Editing a nanobody against an S1 motif domain-containing protein

An arginine is the landmark of this site, a positive charge sharing the target's strands with several greasy side chains. The target is an S1 motif domain-containing protein from the Terrabacteria group, possibly just one domain of it. Every structure and binding verdict here comes from computation rather than experiment.

Target: MKINDQIVCKITGIQSYGVFVTYEDYIGLIHISEVSDQFVSSIEEILCVGDEVETVVLEIDEENKRLKLSYKQAHPINPRIQKMVKIKIGFHSLSKALPHWIEKAKK

Starting nanobody: QVQLQESGGGLVQAGGSLRLSCAASGNIMFIIKEGWYRQAPGKEREFVAGIYSGRTEYADSVKGRFTISRDNAKNTVYLQMNSLKPEDTAVYYCAATDGRDDRIYWGQGTQVTVSS

Co-folded model of the target and the binder:
């Protein structure tokens, strides 16, 4: 596989910052910014663990068997609608994640 | 495995400035959070500044004086420290979190000493 390939991945985990998937012997991450351009208060409203989803390969680390992937590039929306969605994208999920990281690091 | 290499520490007079750097290498594709902590002798390690998806946060004691930033092309995080005070004297540690396993990686630390 190569960058910009479309691949079908299996979702294995959902976190506030993104979605972990598997493809062959690779582990992939779909960052929340690559799930949708619209506001996403919970990724689980869109994607579920165990689902198979089509994605576009953004980056490949062949040595460590890791991928960065995009869900939104495999599921494009009308450019006019996407422009409206970008206006509504909020900060909500990112602010929740930062306090959590601070608590873990203090230990 | 992730390796963090700090640089830029040293001795500086009160009111002066320093810029710390933290270069990340290794298995870094899933690093989601980066930041700086510090530990003065006899004190617990405390949060200084953090960066997560372009958002920044600062400890109250450094707001307005310190700035965290990231150069994505170099995989390097910076801490610009201005208006330094003797109470900023500490060993400064870079930290990064891998999202896959929530492991926190630490640098070796760099000494910052602010003389009056």
């Amino acid at each position: 596989m190569k960058i910009n390939d479309q691949i079908v991945c299996k979702i294995t985990g959902i976190q506030s910052y993104g979605v972990f998937v598997t493809y062959e012997d690779y582990i992939g991450l779909i960052h929340i910014s690559e799930v949708s351009d619209q506001f996403v208060s919970s990724i689980e409203e869109i994607l579920c663990v165990g689902d198979e989803v089509e994605t576009v390969v953004l980056e490949i680390d062949e040595e460590n068997k890791r991928l960065k992937l995009s869900y939104k590039q495999a599921h494009p929306i009308n450019p006019r609608i996407q422009k409206m969605v970008k206006i509504k994208i909020g900060f909500h999920s990112l602010s929740k994640a930062l306090p959590h990281w601070i608590e873990k690091a203090k230990k | 495995q992730v390796q963090l290499q700090e640089s830029g520490g040293g001795l500086v007079q009160a009111g002066g400035s320093l810029r710390l750097s933290c270069a990340a290498s290794g298995n870094i594709m899933f690093i989601i959070k980066e930041g700086w902590y510090r530990q003065a002798p006899g004190k617990e390690r405390e949060f200084v500044a953090g960066i997560y998806s372009g958002r920044t946060e600062y400890a109250d004691s450094v707001k307005g004086r310190f700035t965290i930033s990231r150069d994505n092309a170099k995989n390097t995080v910076y801490l610009q420290m201005n208006s330094l005070k003797p109470e900023d004297t500490a060993v400064y540690y870079c930290a990064a979190t891998d999202g896959r396993d929530d492991r926190i990686y630490w640098g070796q630390g760099t000494q910052v000493t602010v003389s009056s």

Numbering is sequential along each chain, with no antibody scheme. Edits are always in the binder, and each mutant is built on the best design so far, called the reference.

1. p.Met29Tyr + p.Glu34Phe + p.Arg100Leu. Met29 lies against target Glu59 to Asp61 and Arg66 to Lys68, Glu34 grazes target Trp101, and Arg100 rests on target Phe20 and Ile27. Predicted affinity declines from the reference. No reliable pose emerges; two new rings may be too bulky.

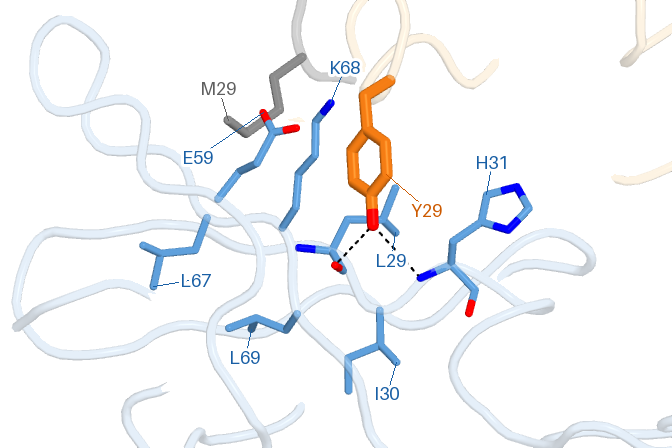
p.Met29Tyr near target Glu59, Leu67 and Lys68, with the old side chain gray, the new one orange and the target blue. Each close-up shows one of several predicted models, with close polar atoms joined by dashes; the description keeps to bonds found in a majority of the models.

2. p.Met29Leu + p.Lys33Ile + p.Arg55Ile. Besides Met29's strand contacts, Lys33 touches target Ala97 and Trp101, and Arg55 target Phe91 and Leu94. Next to the reference, this mutant is predicted to bind far worse. Its placement is uncertain, so I cannot single out a culprit.

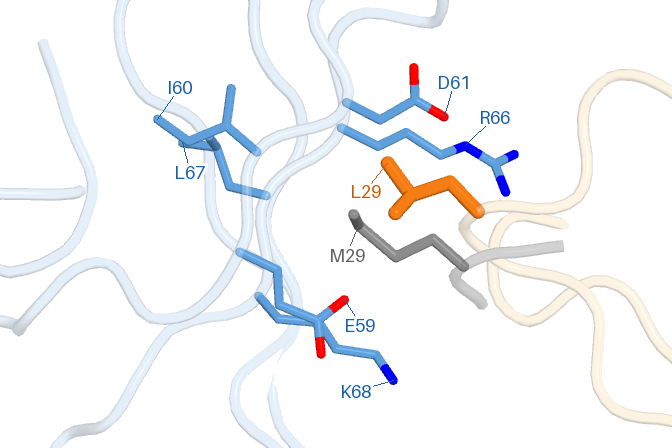
p.Met29Leu overlaid on the earlier pose, beside target Glu59, Arg66 and Lys68.

3. p.Ile32Leu + p.Gly35Trp + p.Asp98Tyr. Ile32 leans on target Tyr17, Gly35 brushes target Trp101, and Asp98 forms a salt bridge with the landmark, target Arg66. Binding is expected to drop sharply. The model finds no convincing arrangement, perhaps because tyrosine cannot replace that charge pair.

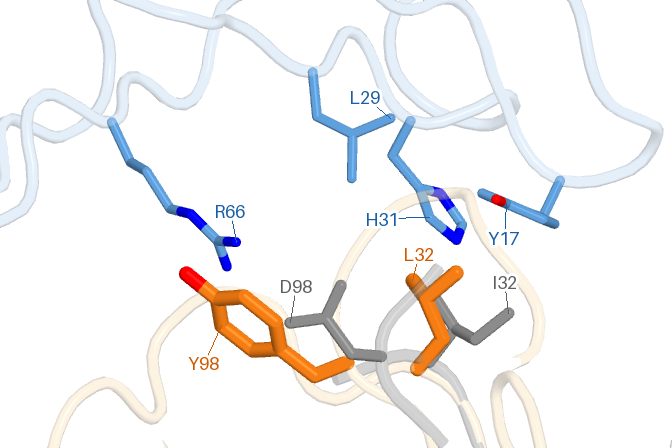
p.Ile32Leu + p.Asp98Tyr overlaid on the earlier pose, with target Tyr17 and Arg66.

4. p.Tyr52Asp + p.Thr97Leu + p.Arg100Gln. Tyr52 touches target Tyr17, Leu94 and Ala97, Thr97 hydrogen-bonds to target Trp101, and Arg100 covers target Phe20 and Ile27. The mutant shows greatly improved predicted binding and becomes the reference. The pose shifts: Asp52 and Leu97 make no lasting contact, and binder Ile104 leaves target Lys104. Gln100 keeps the packing and adds a hydrogen bond to target Arg66. A neutral amide plausibly suits that neighbor better than another positive charge, though the three edits share the credit.

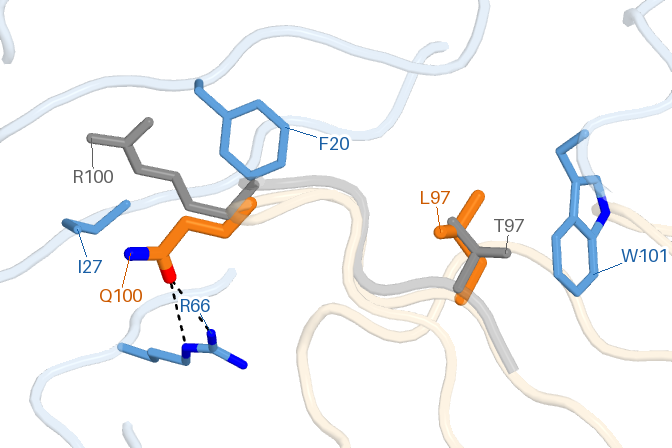
p.Arg100Gln + p.Thr97Leu with target Phe20, Ile27, Arg66 and Trp101.

5. p.Met29Ile + p.Asp98Glu + p.Gly99His. Met29 sits on the target strands, Asp98 pairs with target Arg66, and Gly99 makes a backbone hydrogen bond to target Tyr17. The way I see it, this is a large predicted loss. No pose is trustworthy. Glutamate keeps the charge, so its extra length or the other edits may be responsible.

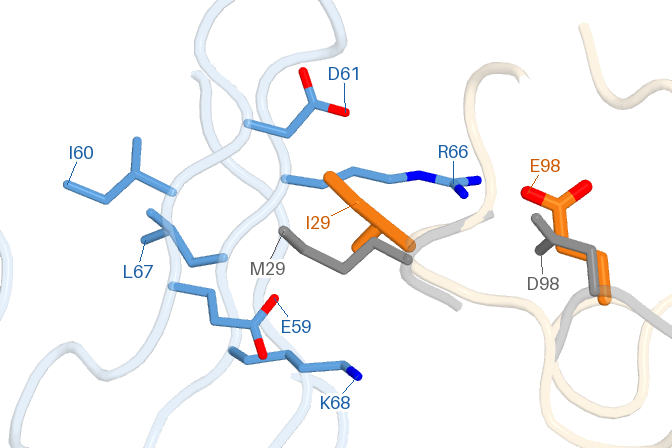
p.Met29Ile + p.Asp98Glu overlaid on the earlier pose, near target Glu59 and Arg66.

6. p.Phe30His + p.Arg55Trp + p.Gly99Ser + p.Ile104Val. Phe30 nestles among target Phe20, Ile27, Gly28, Leu29 and Arg66, and Gly99 bonds to target Tyr17; Arg55 and Ile104 are now free. Predicted affinity falls steeply from the reference. The complex is unresolved, but polar histidine looks ill suited to that mostly hydrophobic patch.

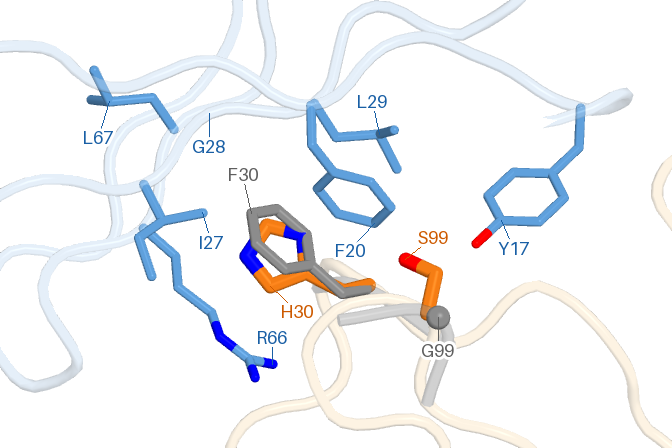
p.Phe30His + p.Gly99Ser overlaid on the earlier pose, with target Tyr17, Phe20 and Ile27.

7. p.Asp52Lys + p.Ser53Trp + p.Asp98Ala. Asp52 has no stable partner, Ser53 hydrogen-bonds to target His31, and Asp98 holds target Arg66. Against the reference, modelled binding is far worse. No dependable pose remains, and losing the salt bridge is again a suspect.

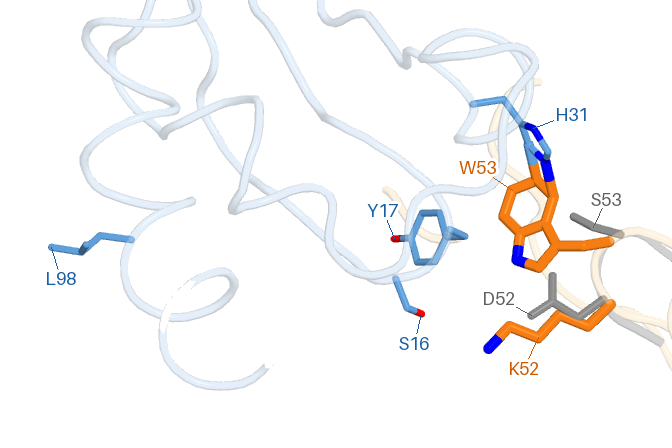
p.Ser53Trp + p.Asp52Lys near target Ser16, Tyr17 and His31.

8. p.Met29Glu + p.Gly35Phe + p.Ala95Ile. Of these, only Met29 steadily touches the target. Binding is expected to decrease greatly, and the model cannot settle the complex. Glutamate may be repelled by target Glu59 and Asp61, while the two enlargements could strain the nanobody itself.

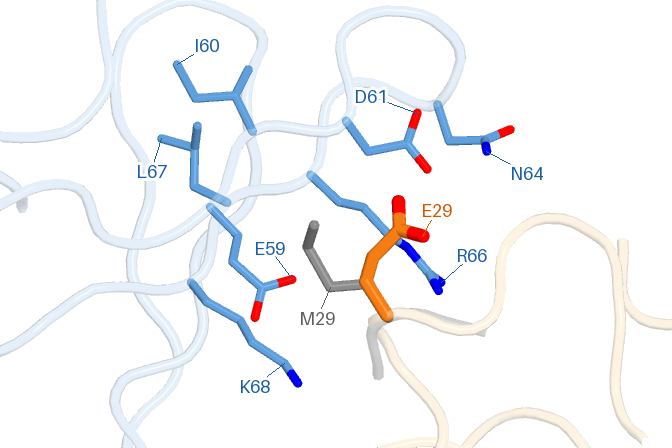
p.Met29Glu overlaid on the earlier pose, beside target Glu59, Asp61 and Lys68.

9. p.Met29Leu + p.Ser53Tyr + p.Glu57Asn + p.Ile104Thr. Met29 lines the target strands and Ser53 bonds to target His31; the other two make no steady contact. The mutant shows improved predicted binding, and all four edits carry forward. In a shifted pose, Leu29 retains target Glu59 and Arg66 to Lys68, Tyr53 rests against target His31, and Asn57 and Thr104 stay free. The ring may add useful surface. Leucine can evidently fit at 29, which casts suspicion on its companions in mutant 2.

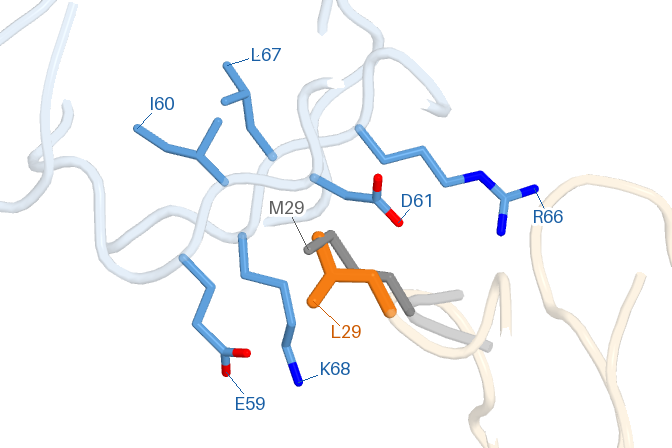
p.Met29Leu with target Glu59, Arg66, Leu67 and Lys68.

10. p.Lys33Ala + p.Glu34Asp + p.Gly54Arg. None of the old residues has a lasting target contact. I read this as a non-event for predicted binding, so the reference stays. Ala33 meets target Trp101, Asp34 just brushes it, and Arg54 reaches target Phe39. These peripheral contacts apparently add little overall.

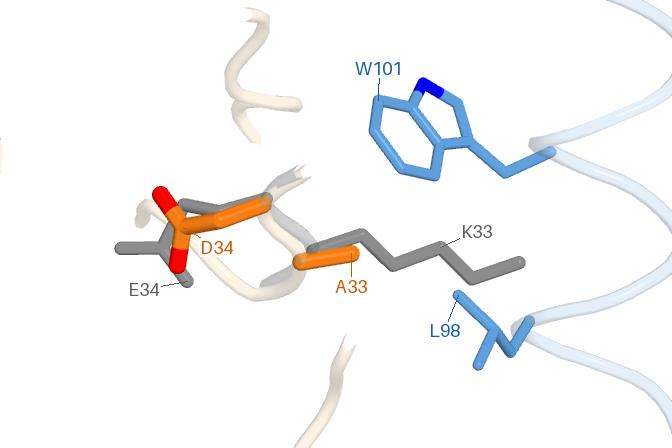
p.Lys33Ala + p.Glu34Asp near target Leu98 and Trp101, with the old binder overlaid on the new pose.

11. p.Ile32Leu + p.Tyr53Asn + p.Gln100Arg. Ile32 contacts target Tyr17, Tyr53 target His31, and Gln100 target Phe20, Ile27 and Arg66. Predicted affinity declines sharply. There is no credible pose; restoring a positive charge beside target Arg66 may contribute.

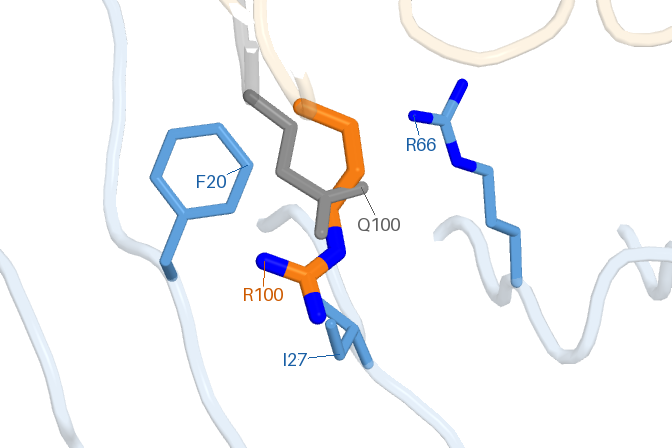
p.Gln100Arg overlaid on the earlier pose, with target Phe20, Ile27 and Arg66.

12. p.Asn27Leu + p.Leu29Arg + p.Phe30Tyr. Asn27 hydrogen-bonds to target Asn64 and Arg66, Leu29 lies along the strands, and Phe30 fills the hydrophobic patch. Next to the reference, predicted binding is much worse, with no clear placement. Leucine cannot make those side-chain hydrogen bonds, and Arg29 may repel target Arg66 and Lys68.

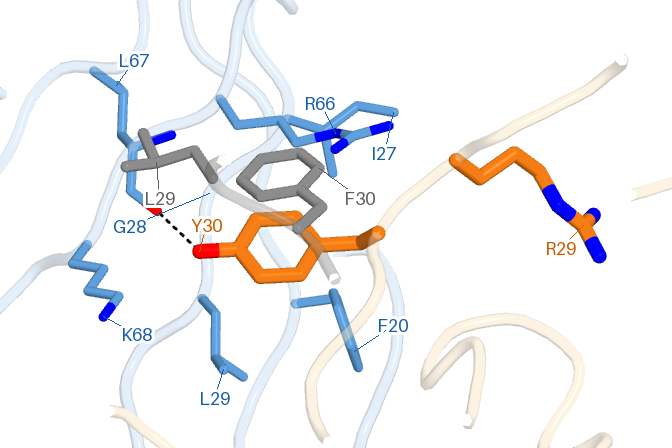
p.Phe30Tyr + p.Leu29Arg near target Phe20, Arg66 and Lys68.

13. p.Gly26Glu + p.Asn27Glu + p.Phe30Leu + p.Tyr53Lys. Gly26 skims target Asp61, Asn27 bonds to target Asn64 and Arg66, Phe30 occupies its patch, and Tyr53 touches target His31. Binding is expected to fall a long way. The pose is undetermined; perhaps leucine underfills the patch, or the new acids disfavor target Asp61.

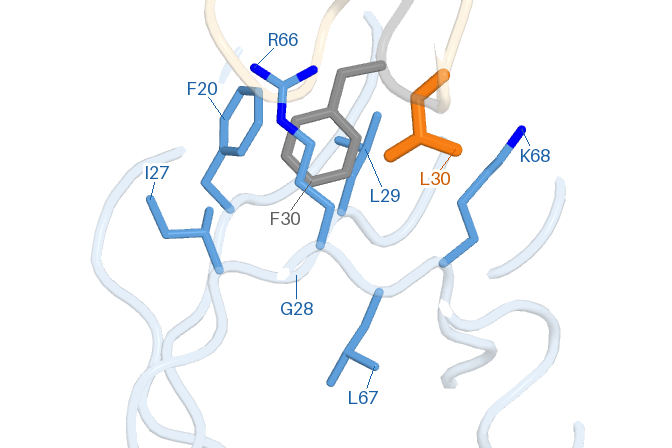
p.Phe30Leu overlaid on the earlier pose, with target Phe20, Ile27 and Leu29.

14. p.Asn27Glu + p.Phe30Ile. Both old residues touch target Arg66, with Phe30 also covering target Phe20 and Ile27. The mutant shows greatly reduced predicted binding and no reliable pose. These two edits suffice, suggesting that the amide, the flat ring or both matter.

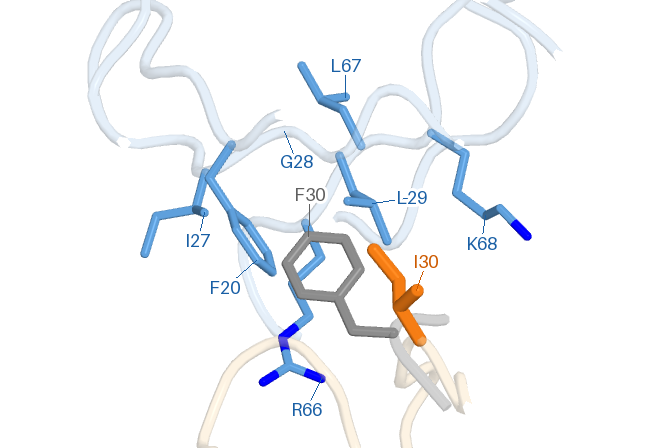
p.Phe30Ile overlaid on the earlier pose, with target Phe20, Ile27 and Arg66.

15. p.Asn27Asp + p.Tyr53Lys + p.Asp98Gly + p.Gly99Asp. Asn27 and Asp98 engage target Arg66, Tyr53 target His31, and Gly99 target Tyr17. To me this is a heavy predicted loss. The complex stays uncertain, and acids at 27 and 99 apparently cannot substitute for Asp98 in this combination.

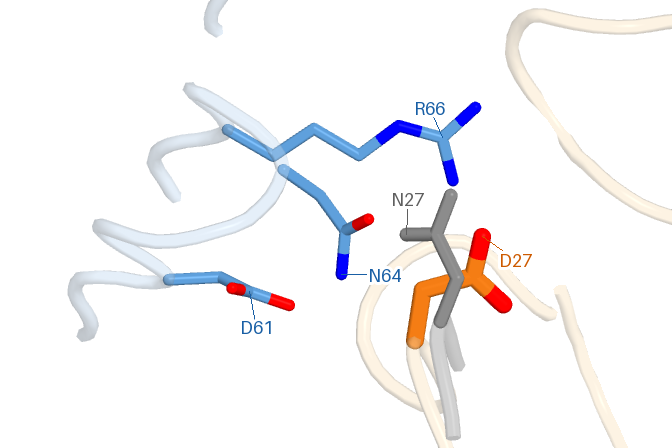
p.Asn27Asp overlaid on the earlier pose, near target Asp61, Asn64 and Arg66.

16. p.Leu29Glu + p.Ile32Phe + p.Tyr53Leu + p.Gln100Tyr. Leu29 touches the strands, Ile32 target Tyr17, Tyr53 target His31, and Gln100 bonds to target Arg66. Predicted affinity drops far below the reference. Without a firm pose, I can only suspect the acid near target Glu59 or crowding by the new rings.

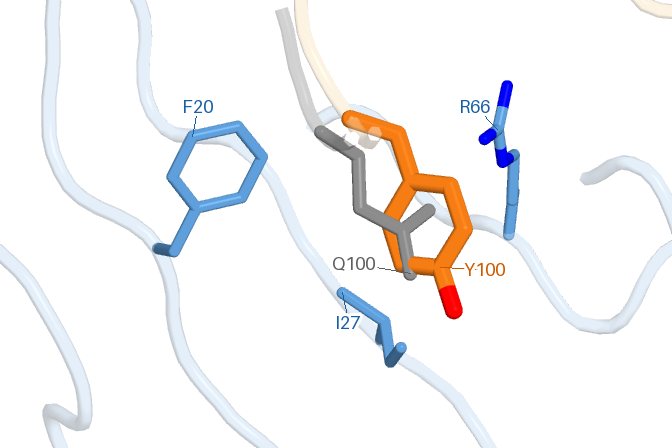
p.Gln100Tyr overlaid on the earlier pose, with target Phe20, Ile27 and Arg66.

17. p.Leu29Ile + p.Lys33Ala + p.Tyr53Asp + p.Gln100Glu. Lys33 is free, while Leu29, Tyr53 and Gln100 meet the strands, target His31 and target Arg66 respectively. Relative to the reference, modelled binding is far worse. Yet Ile29 keeps the strand contacts, Ala33 touches target Trp101, and Asp53 hydrogen-bonds to target Ser33. Glu100 forms a salt bridge with target Arg66, but Asn27 and Asp98 both lose that arginine. The new acid may displace a better network.

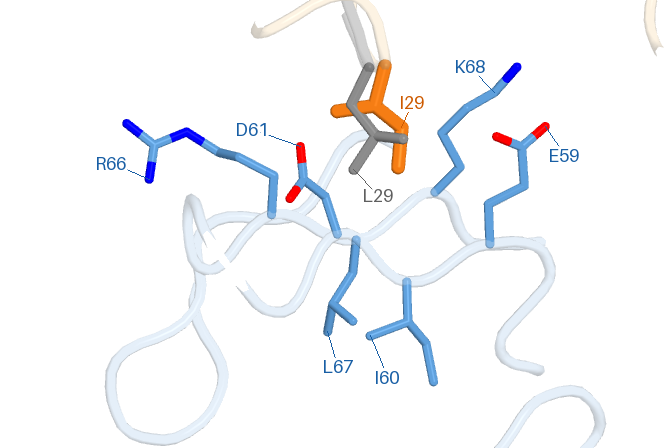
p.Leu29Ile near target Glu59, Asp61 and Arg66, with the old binder overlaid on the new pose.

18. p.Asn27Phe + p.Phe30Ser + p.Tyr53Trp + p.Asp98Arg. Asn27, Phe30 and Asp98 surround target Arg66, and Tyr53 contacts target His31. Binding is expected to decrease steeply. No convincing pose appears, probably because three of the arginine's partners go and one becomes a like charge.

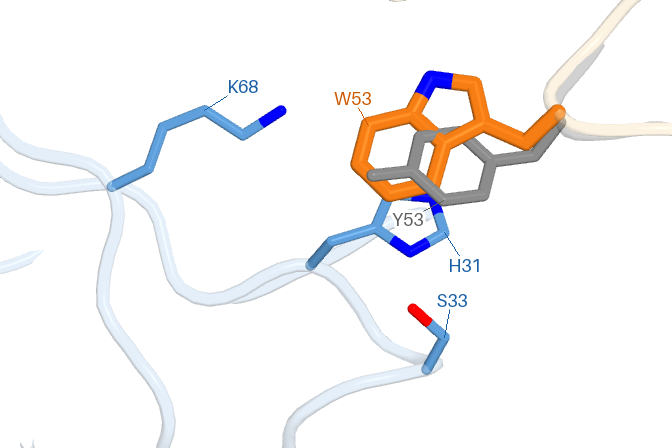
p.Tyr53Trp overlaid on the earlier pose, with target His31, Ser33 and Lys68.

19. p.Gly54Arg + p.Arg55Gly. Neither old residue steadily touches the target. The mutant shows improved predicted binding, and both edits are kept. Neither new residue makes lasting contact either, but the pose shifts: Tyr53 trades target His31 for packing and a hydrogen bond with target Ser16, and Leu29 gains target Asp61. The effect looks indirect, perhaps from moving the flexible glycine within CDR2.

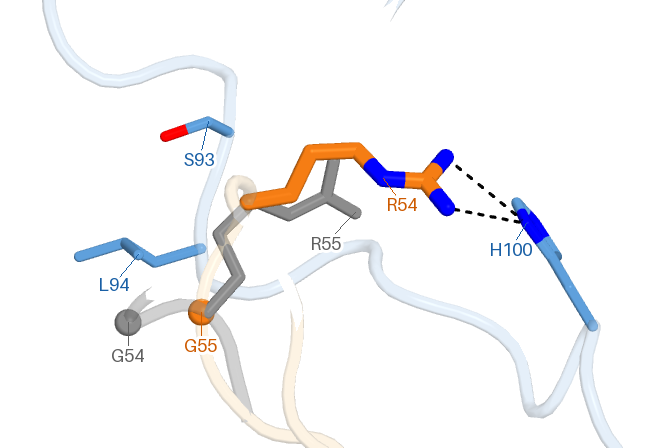
p.Arg55Gly + p.Gly54Arg near target Ser93, Leu94 and His100, with the old binder overlaid on the new pose.

Mutant 19 is the overall best, combining the edits of mutants 4, 9 and 19. It has a confidently modelled interface and is predicted to bind far better than the start.

Final nanobody: QVQLQESGGGLVQAGGSLRLSCAASGNILFIIKEGWYRQAPGKEREFVAGIDYRGTNYADSVKGRFTISRDNAKNTVYLQMNSLKPEDTAVYYCAALDGQDDRTYWGQGTQVTVSS

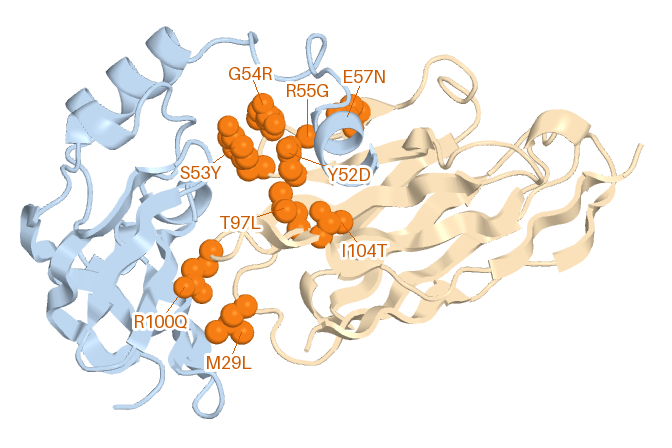
The final complex, target pale blue and binder pale orange, with side chains that differ from the start as orange spheres.

So what does this target want? The predictions favor surrounding target Arg66 with one acid, binder Asp98, and two neutral amides, Asn27 and Gln100. They favor Phe30 on the patch around target Phe20 and Ile27, and a medium hydrophobic side chain such as leucine at binder position 29. Binder Ile32, Tyr53 and the Gly99 backbone hold the target's Ser16 and Tyr17 loop. On the target helix, binder Lys33 and Leu97 end up against Trp101, and binder Tyr37 hydrogen-bonds to the Ile102 backbone.

The predictions disfavor replacing binder Asn27, Phe30, Ile32, Asp98 or Gly99, putting a charge at 29 or 100, and adding a large ring at 35. Since edits always came in groups, these are patterns rather than isolated effects. Positions just outside the interface, particularly in CDR2, look like the more promising places to explore.